The target is the bacterial abasic site processing protein.

Target sequence: MCFRTQLNKSAHEIESRFRAVFSDPSRYSPQEFNGFNFPLTPVITNDQPKLIQLFQWGLIPSWAGDEEIRRYTLNARVETLTQKPSFKSVVHQRCLIIADGFFEWQWLDSKGKKKQKYLLTLSDRELFAFAGLWSQWKNPASGKVVNSYTIITTRANELMSRIHNTKQRMPVIPENEDEWLIGGNLKMANDRLVAQPV

Starting nanobody, numbered sequentially along the chain: QVQLQESGGGLVQAGGSLRLSCAASGSIDGILYMGWYRQAPGKEREFVAAILDDGSTAYRDSVKGRFTISRDNAKNTVYLQMNSLKPEDTAVYYCAAKDDDRSNLKTYWGQGTQVTVSS

All structures and outcomes here are computed, not measured, and real binding may differ.

What happens with L32S, when the binder's L32 in CDR1 rests against the target's E15 and R19?

Prediction: The mutant scores far below the starting design, which remains the template, the best design so far. No reliable binding pose emerges. Serine is probably too small and polar to cover the carbon stems of those charged side chains.

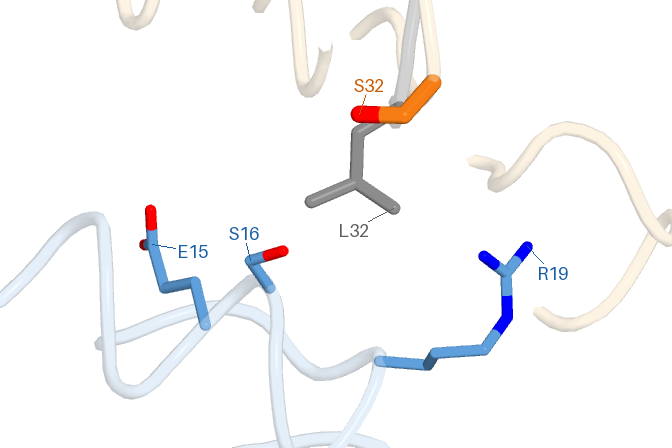
L32S beside target E15, S16 and R19, with the old side chain gray, the new one orange and target residues blue. Each close-up shows one of several predicted models, with close polar atoms joined by dashes; the description keeps to bonds found in a majority of the models.

In CDR2, L52 lies against target V21 and K50. What does L52F do?

Prediction: It outperforms the template in silico and takes its place. F52 keeps those neighbors and reaches target R19 and A20, suggesting that a broad ring covers this loop better. Binder R60 gains a salt bridge to target D24, while binder Y33 and A50 lose touch with target E15 and V21, respectively.

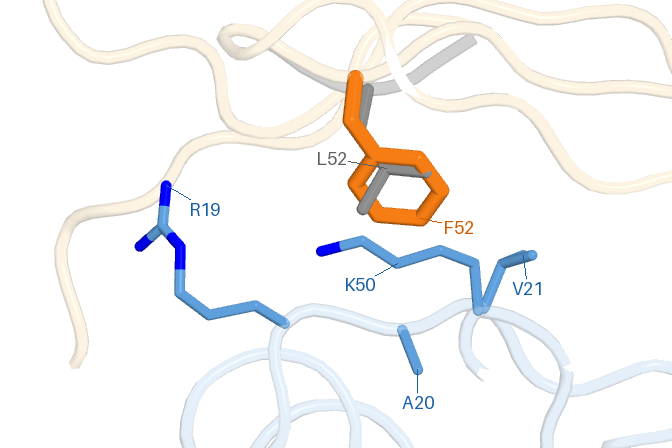
L52F with target R19, A20, V21 and K50.

Binder L32 now touches target R19, while K98 in CDR3 packs and hydrogen-bonds with target H12 and forms a salt bridge with E15. How do L32V and K98P fare together?

Prediction: The pair scores far below the template, with no dependable pose. Proline removes the charge and constrains the backbone, and valine shortens the reach toward R19. Either could be responsible.

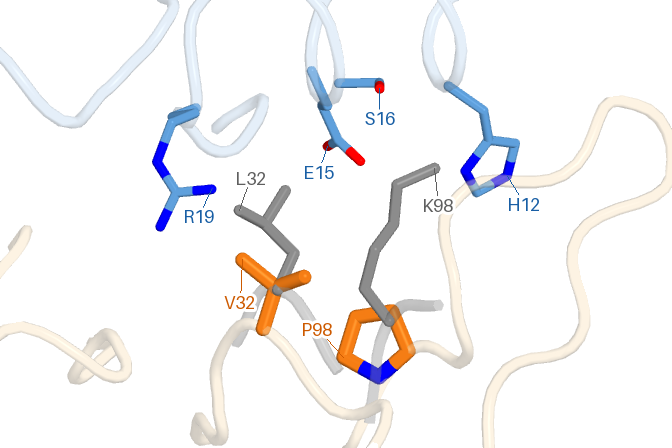
L32V and K98P near target H12, E15, S16 and R19.

Binder F52 covers the target's R19 to V21 stretch and K50, and binder D54 forms a salt bridge with that lysine. What follows from F52D with D54W?

Prediction: This mutant badly underperforms in silico and cannot be placed with confidence. Putting a carboxylate on a nonpolar patch while removing K50's partner is plausibly costly, though the effects cannot be separated.

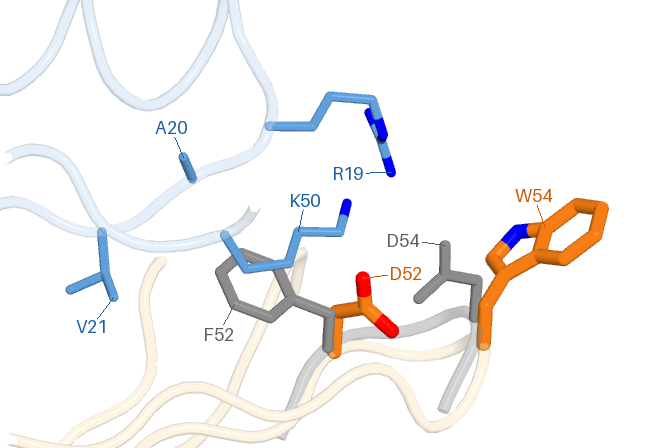
F52D and D54W laid onto the template's pose, with target R19, A20, V21 and K50.

Suppose the same ring is replaced through F52V, alongside R102D in CDR3, where the arginine only grazes target S16. Where does that rank?

Prediction: It scores below the template. V52 holds only target K50, and D102 has no lasting contact. Binder Y33 and A50 recover their earlier contacts, but R60 loses its salt bridge. Reduced coverage of the target loop is a likely cause, although R102D may contribute.

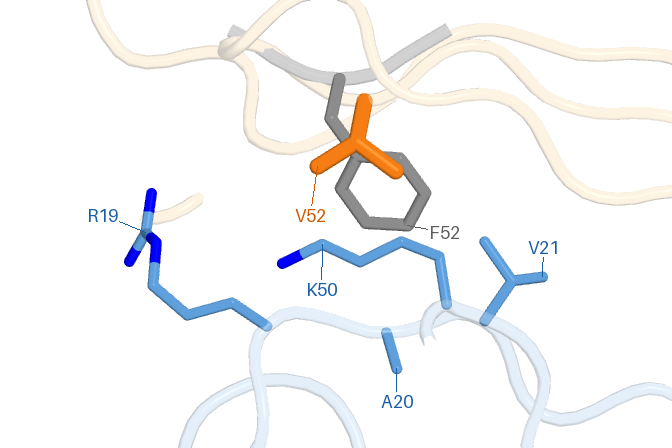
F52V with target R19, A20, V21 and K50.

What about Y59R with R102M? Y59 in CDR2 brushes target Q48 and L51, much as binder R102 brushes S16.

Prediction: The mutant scores about level with the template, which stays. R59 skims the same residues, M102 finds no steady partner, and binder Y33 regains its hydrogen bond to target E15. Both substituted positions seem too peripheral to matter much.

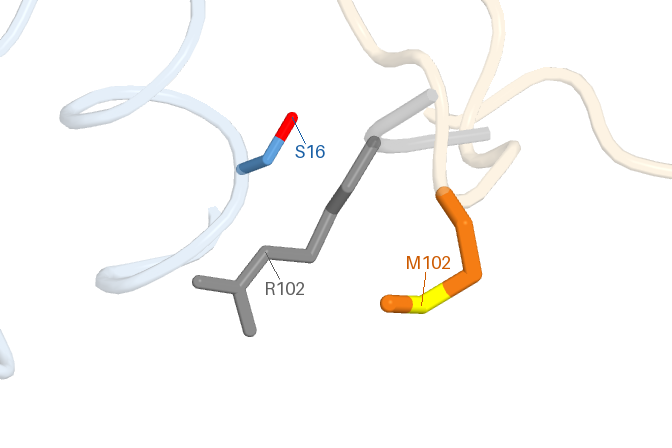
R102M beside target S16.

How does F52K behave alone, replacing the ring that meets target R19, A20, V21 and K50?

Prediction: It scores far below the template, and no convincing complex forms. Here position 52 is isolated as the cause. Lysine presumably sacrifices the flat nonpolar face and brings positive charge between two positive target residues.

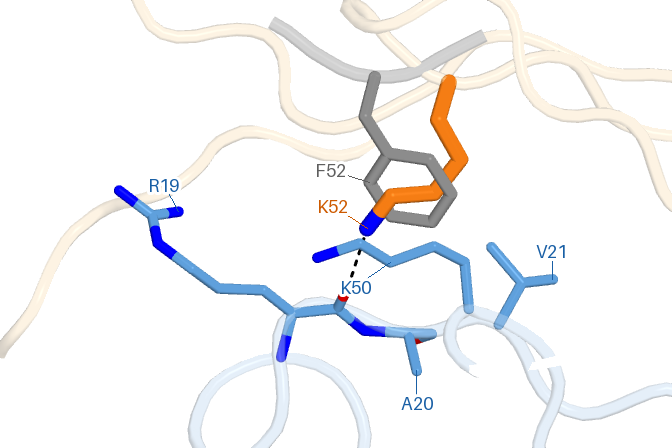
F52K among target R19, A20, V21 and K50.

Take F52H at that same patch, together with K98N at the lysine that engages target H12 and E15. What is the result?

Prediction: The combination underperforms the template by a wide margin in silico. H52 touches target A20, V21 and K50 and hydrogen-bonds to the K50 backbone, but misses R19. N98 hydrogen-bonds to E15, giving up the salt bridge and H12. Binder Y33 and A50 regain their starting contacts, which apparently cannot offset a more polar ring, a lost charge, or both.

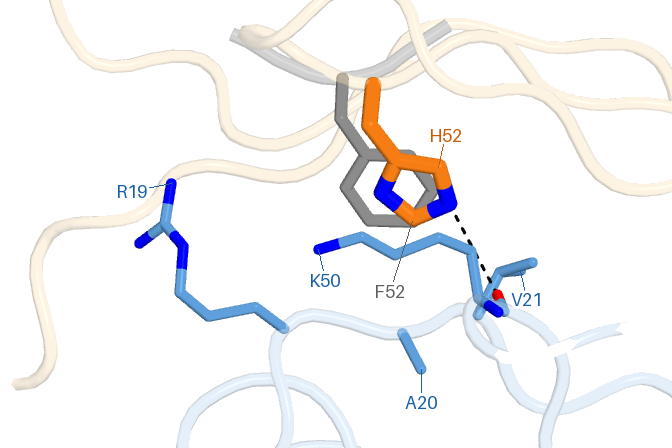
F52H with target R19, A20, V21 and K50.

Target R19 lies against binder L32 and forms a salt bridge with D53 in CDR2. What do L32D and D53Y do?

Prediction: They score far below the template, leaving the pose uncertain. Given L32S, losing the leucine's nonpolar surface may be enough, but the bulky tyrosine could also interfere.

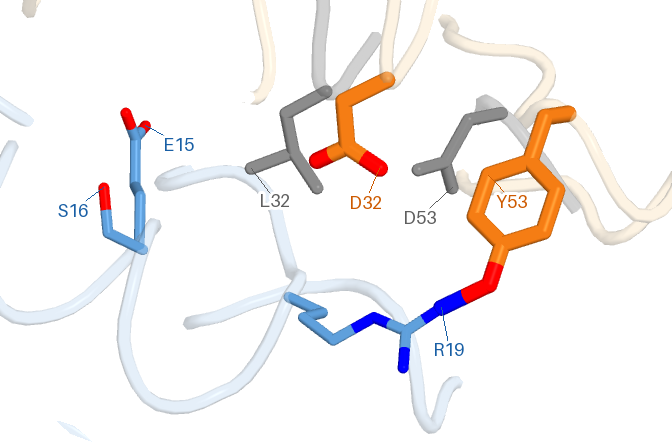
L32D and D53Y near target E15, S16 and R19.

Y33 in CDR1 sits against target V21. How does Y33K compare?

Prediction: The mutant heavily underperforms in silico. K33 keeps V21, forms a salt bridge with target E15 and hydrogen-bonds to the A20 backbone, while binder Y59 and K64 gain contacts around target D47 and Q48. Yet binder L32, F52 and D54 lose their hold on R19, V21 and K50, respectively. The new polar contacts seem to come at the expense of more valuable ones.

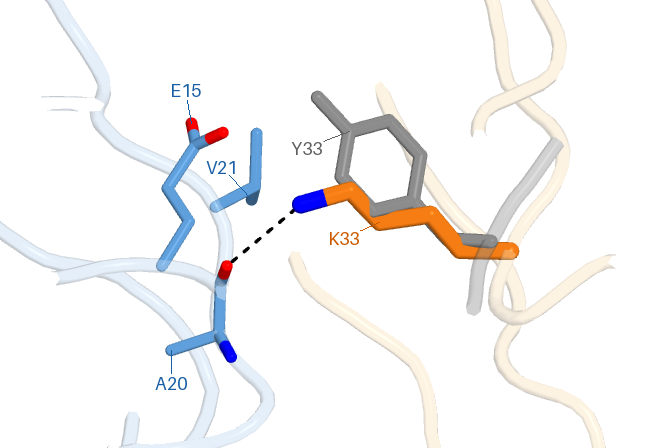
Y33K with target E15, A20 and V21.

And if Y33K, at the tyrosine touching target V21, comes with K98V, at the lysine holding target H12 and E15?

Prediction: This too scores far below the template, now without a trustworthy pose. Y33K is damaging alone, so the valine's share is unknown.

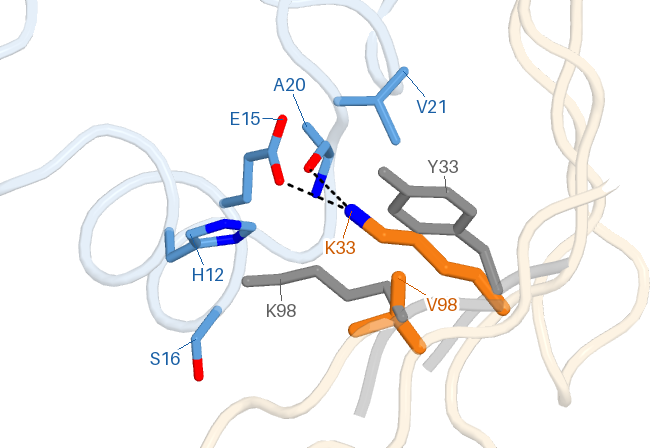
Y33K and K98V with target H12, E15, S16, A20 and V21.

L105 in CDR3 leans on H12 and E13 in a target helix. What comes of L105G?

Prediction: The mutant scores above the template and is carried forward. The G105 backbone hydrogen-bonds to target H12, perhaps because removing the side chain lets the loop settle closer. Binder Y33 again packs and hydrogen-bonds with target E15, and framework E44 meets target S26, though binder D61 loses its hydrogen bond to Q48.

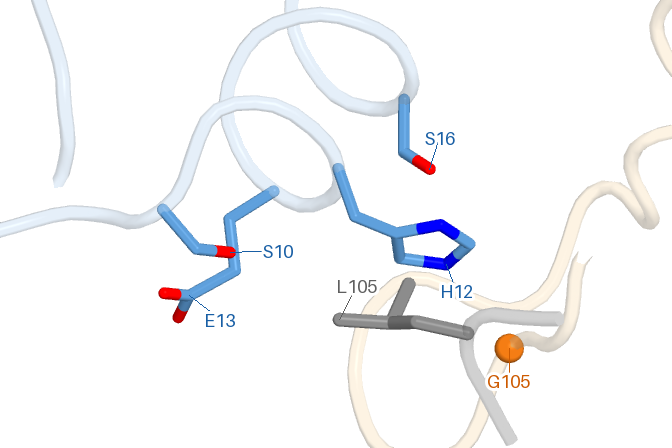
L105G near target S10, H12, E13 and S16.

Binder F52 still covers target R19, A20, V21 and K50, and D100 in CDR3 forms a salt bridge with R19. Where do F52Y and D100W land?

Prediction: They score far below the template, and the complex has no reliable arrangement. Trading R19's acidic partner for a bulky ring may be the trouble, as may burying the tyrosine hydroxyl. Neither is tested alone.

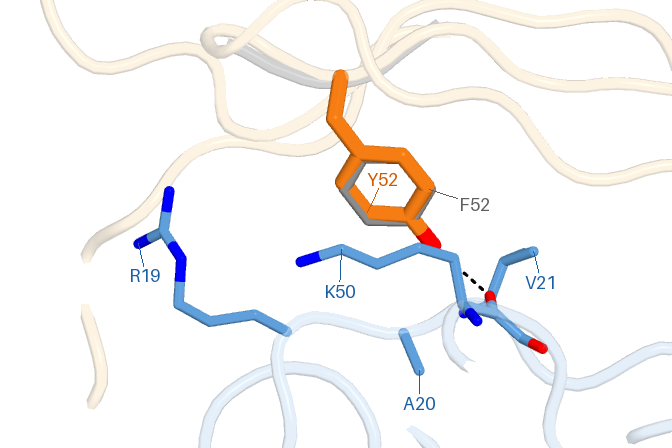
F52Y with target R19, A20, V21 and K50.

D101 in CDR3 makes only glancing contact with target H12 and S16. What is the effect of D101S?

Prediction: Mutant and template score about the same, so D101 stays. S101 just reaches S16, and binder E44 slips off target S26. The charge at 101 appears dispensable in this template.

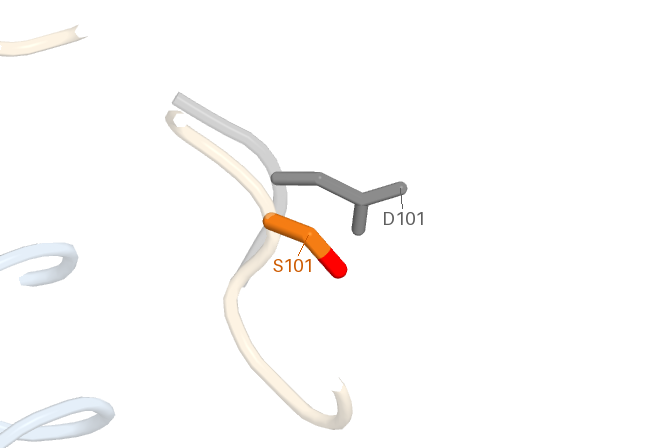
D101S, with no target residue near enough to be drawn.

Binder D53 pairs with target R19, whereas S103 in CDR3 has no regular partner. How does D53S with S103K turn out?

Prediction: The pair outperforms the template in silico and replaces it. S53 only brushes R19, and K103 lightly touches target E13 and S16. The backbones of binder D101 and G105 now hydrogen-bond to S16, and binder N104 meets E13. Binder Y33 stops packing against E15, F52 leaves R19, and R60 loses a hydrogen bond to the target's S23 backbone. A better seating of CDR3 on the helix may explain the gain, but neither substitution can claim it alone.

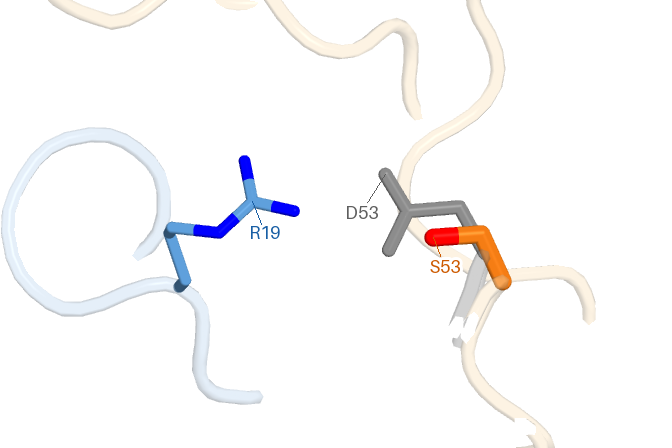
D53S beside target R19.

With the backbone of binder D101 now bonded to target S16, what does D101L do?

Prediction: It underperforms the template in silico. L101 merely grazes target H12, and its S16 bond is gone. Binder K98 and G105 make new contacts with H12 and F52 regains R19, but K98 loses S16 and its bond to the H12 backbone, and Y33 loses its bond to E15. Since serine was tolerated earlier, a larger nonpolar side chain may unsettle the loop.

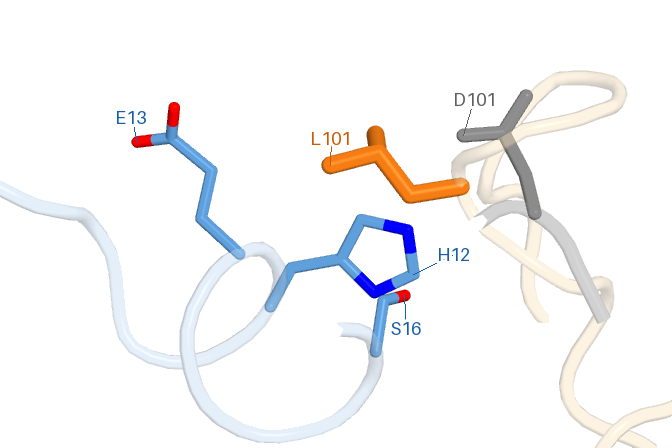
D101L near target H12, E13 and S16.

Binder K98 forms a salt bridge with target E15, lies along E15 and S16, and hydrogen-bonds to the H12 backbone. What happens with K98R?

Prediction: It scores on a par with the template, which is retained. R98 preserves the salt bridge and backbone bond, rests on H12 and hydrogen-bonds to S16. Binder Y33, F52 and D61 recover contacts, while D101, N104 and G105 lose theirs with S16 or E13. Either long, positive side chain seems to serve.

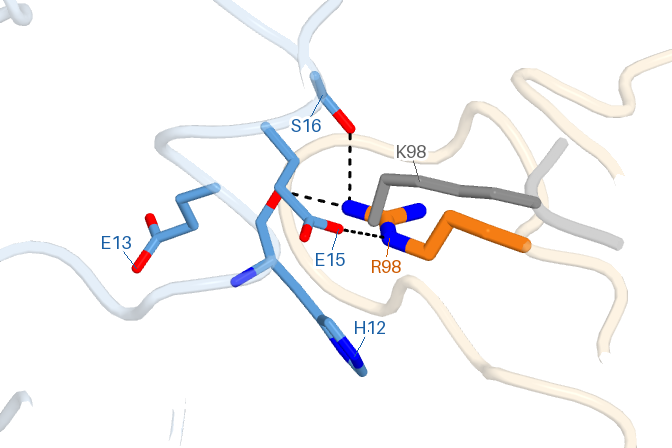
K98R with target H12, E13, E15 and S16.

The best design overall carries L52F, D53S, S103K and L105G, and it scores far above the start.

Its sequence: QVQLQESGGGLVQAGGSLRLSCAASGSIDGILYMGWYRQAPGKEREFVAAIFSDGSTAYRDSVKGRFTISRDNAKNTVYLQMNSLKPEDTAVYYCAAKDDDRKNGKTYWGQGTQVTVSS

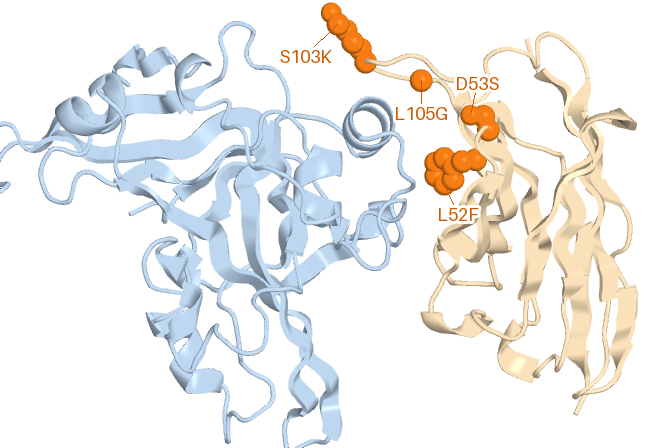
The whole final complex, with the target pale blue, the binder pale orange and side chains that differ from the start as orange spheres.

What, then, does this target want from a binder? The predictions favor nonpolar cover for its loops: phenylalanine at binder position 52 over target A20, V21 and K50, leucine at 32 against R19, and tyrosine at 33 against V21. Framework F47 also covers target V21, S23 and L51, though it is never varied.

Around that core, the modelled interface pairs opposite charges: lysine or arginine at binder position 98 with target E15, and binder D54, D100 and R60 with target K50, R19 and D24, although those last three are not tested in isolation. Along the target helix, the predictions favor glycine at binder position 105 and a small polar residue at 101, with S53 and K103 favored as a pair.

They disfavor serine at 32, lysine at 33 or 52, and leucine at 101. Combinations that shrink the side chain at 52 or remove the positive charge at 98 also fare poorly, and an added salt bridge is not expected to help if it displaces the central packing.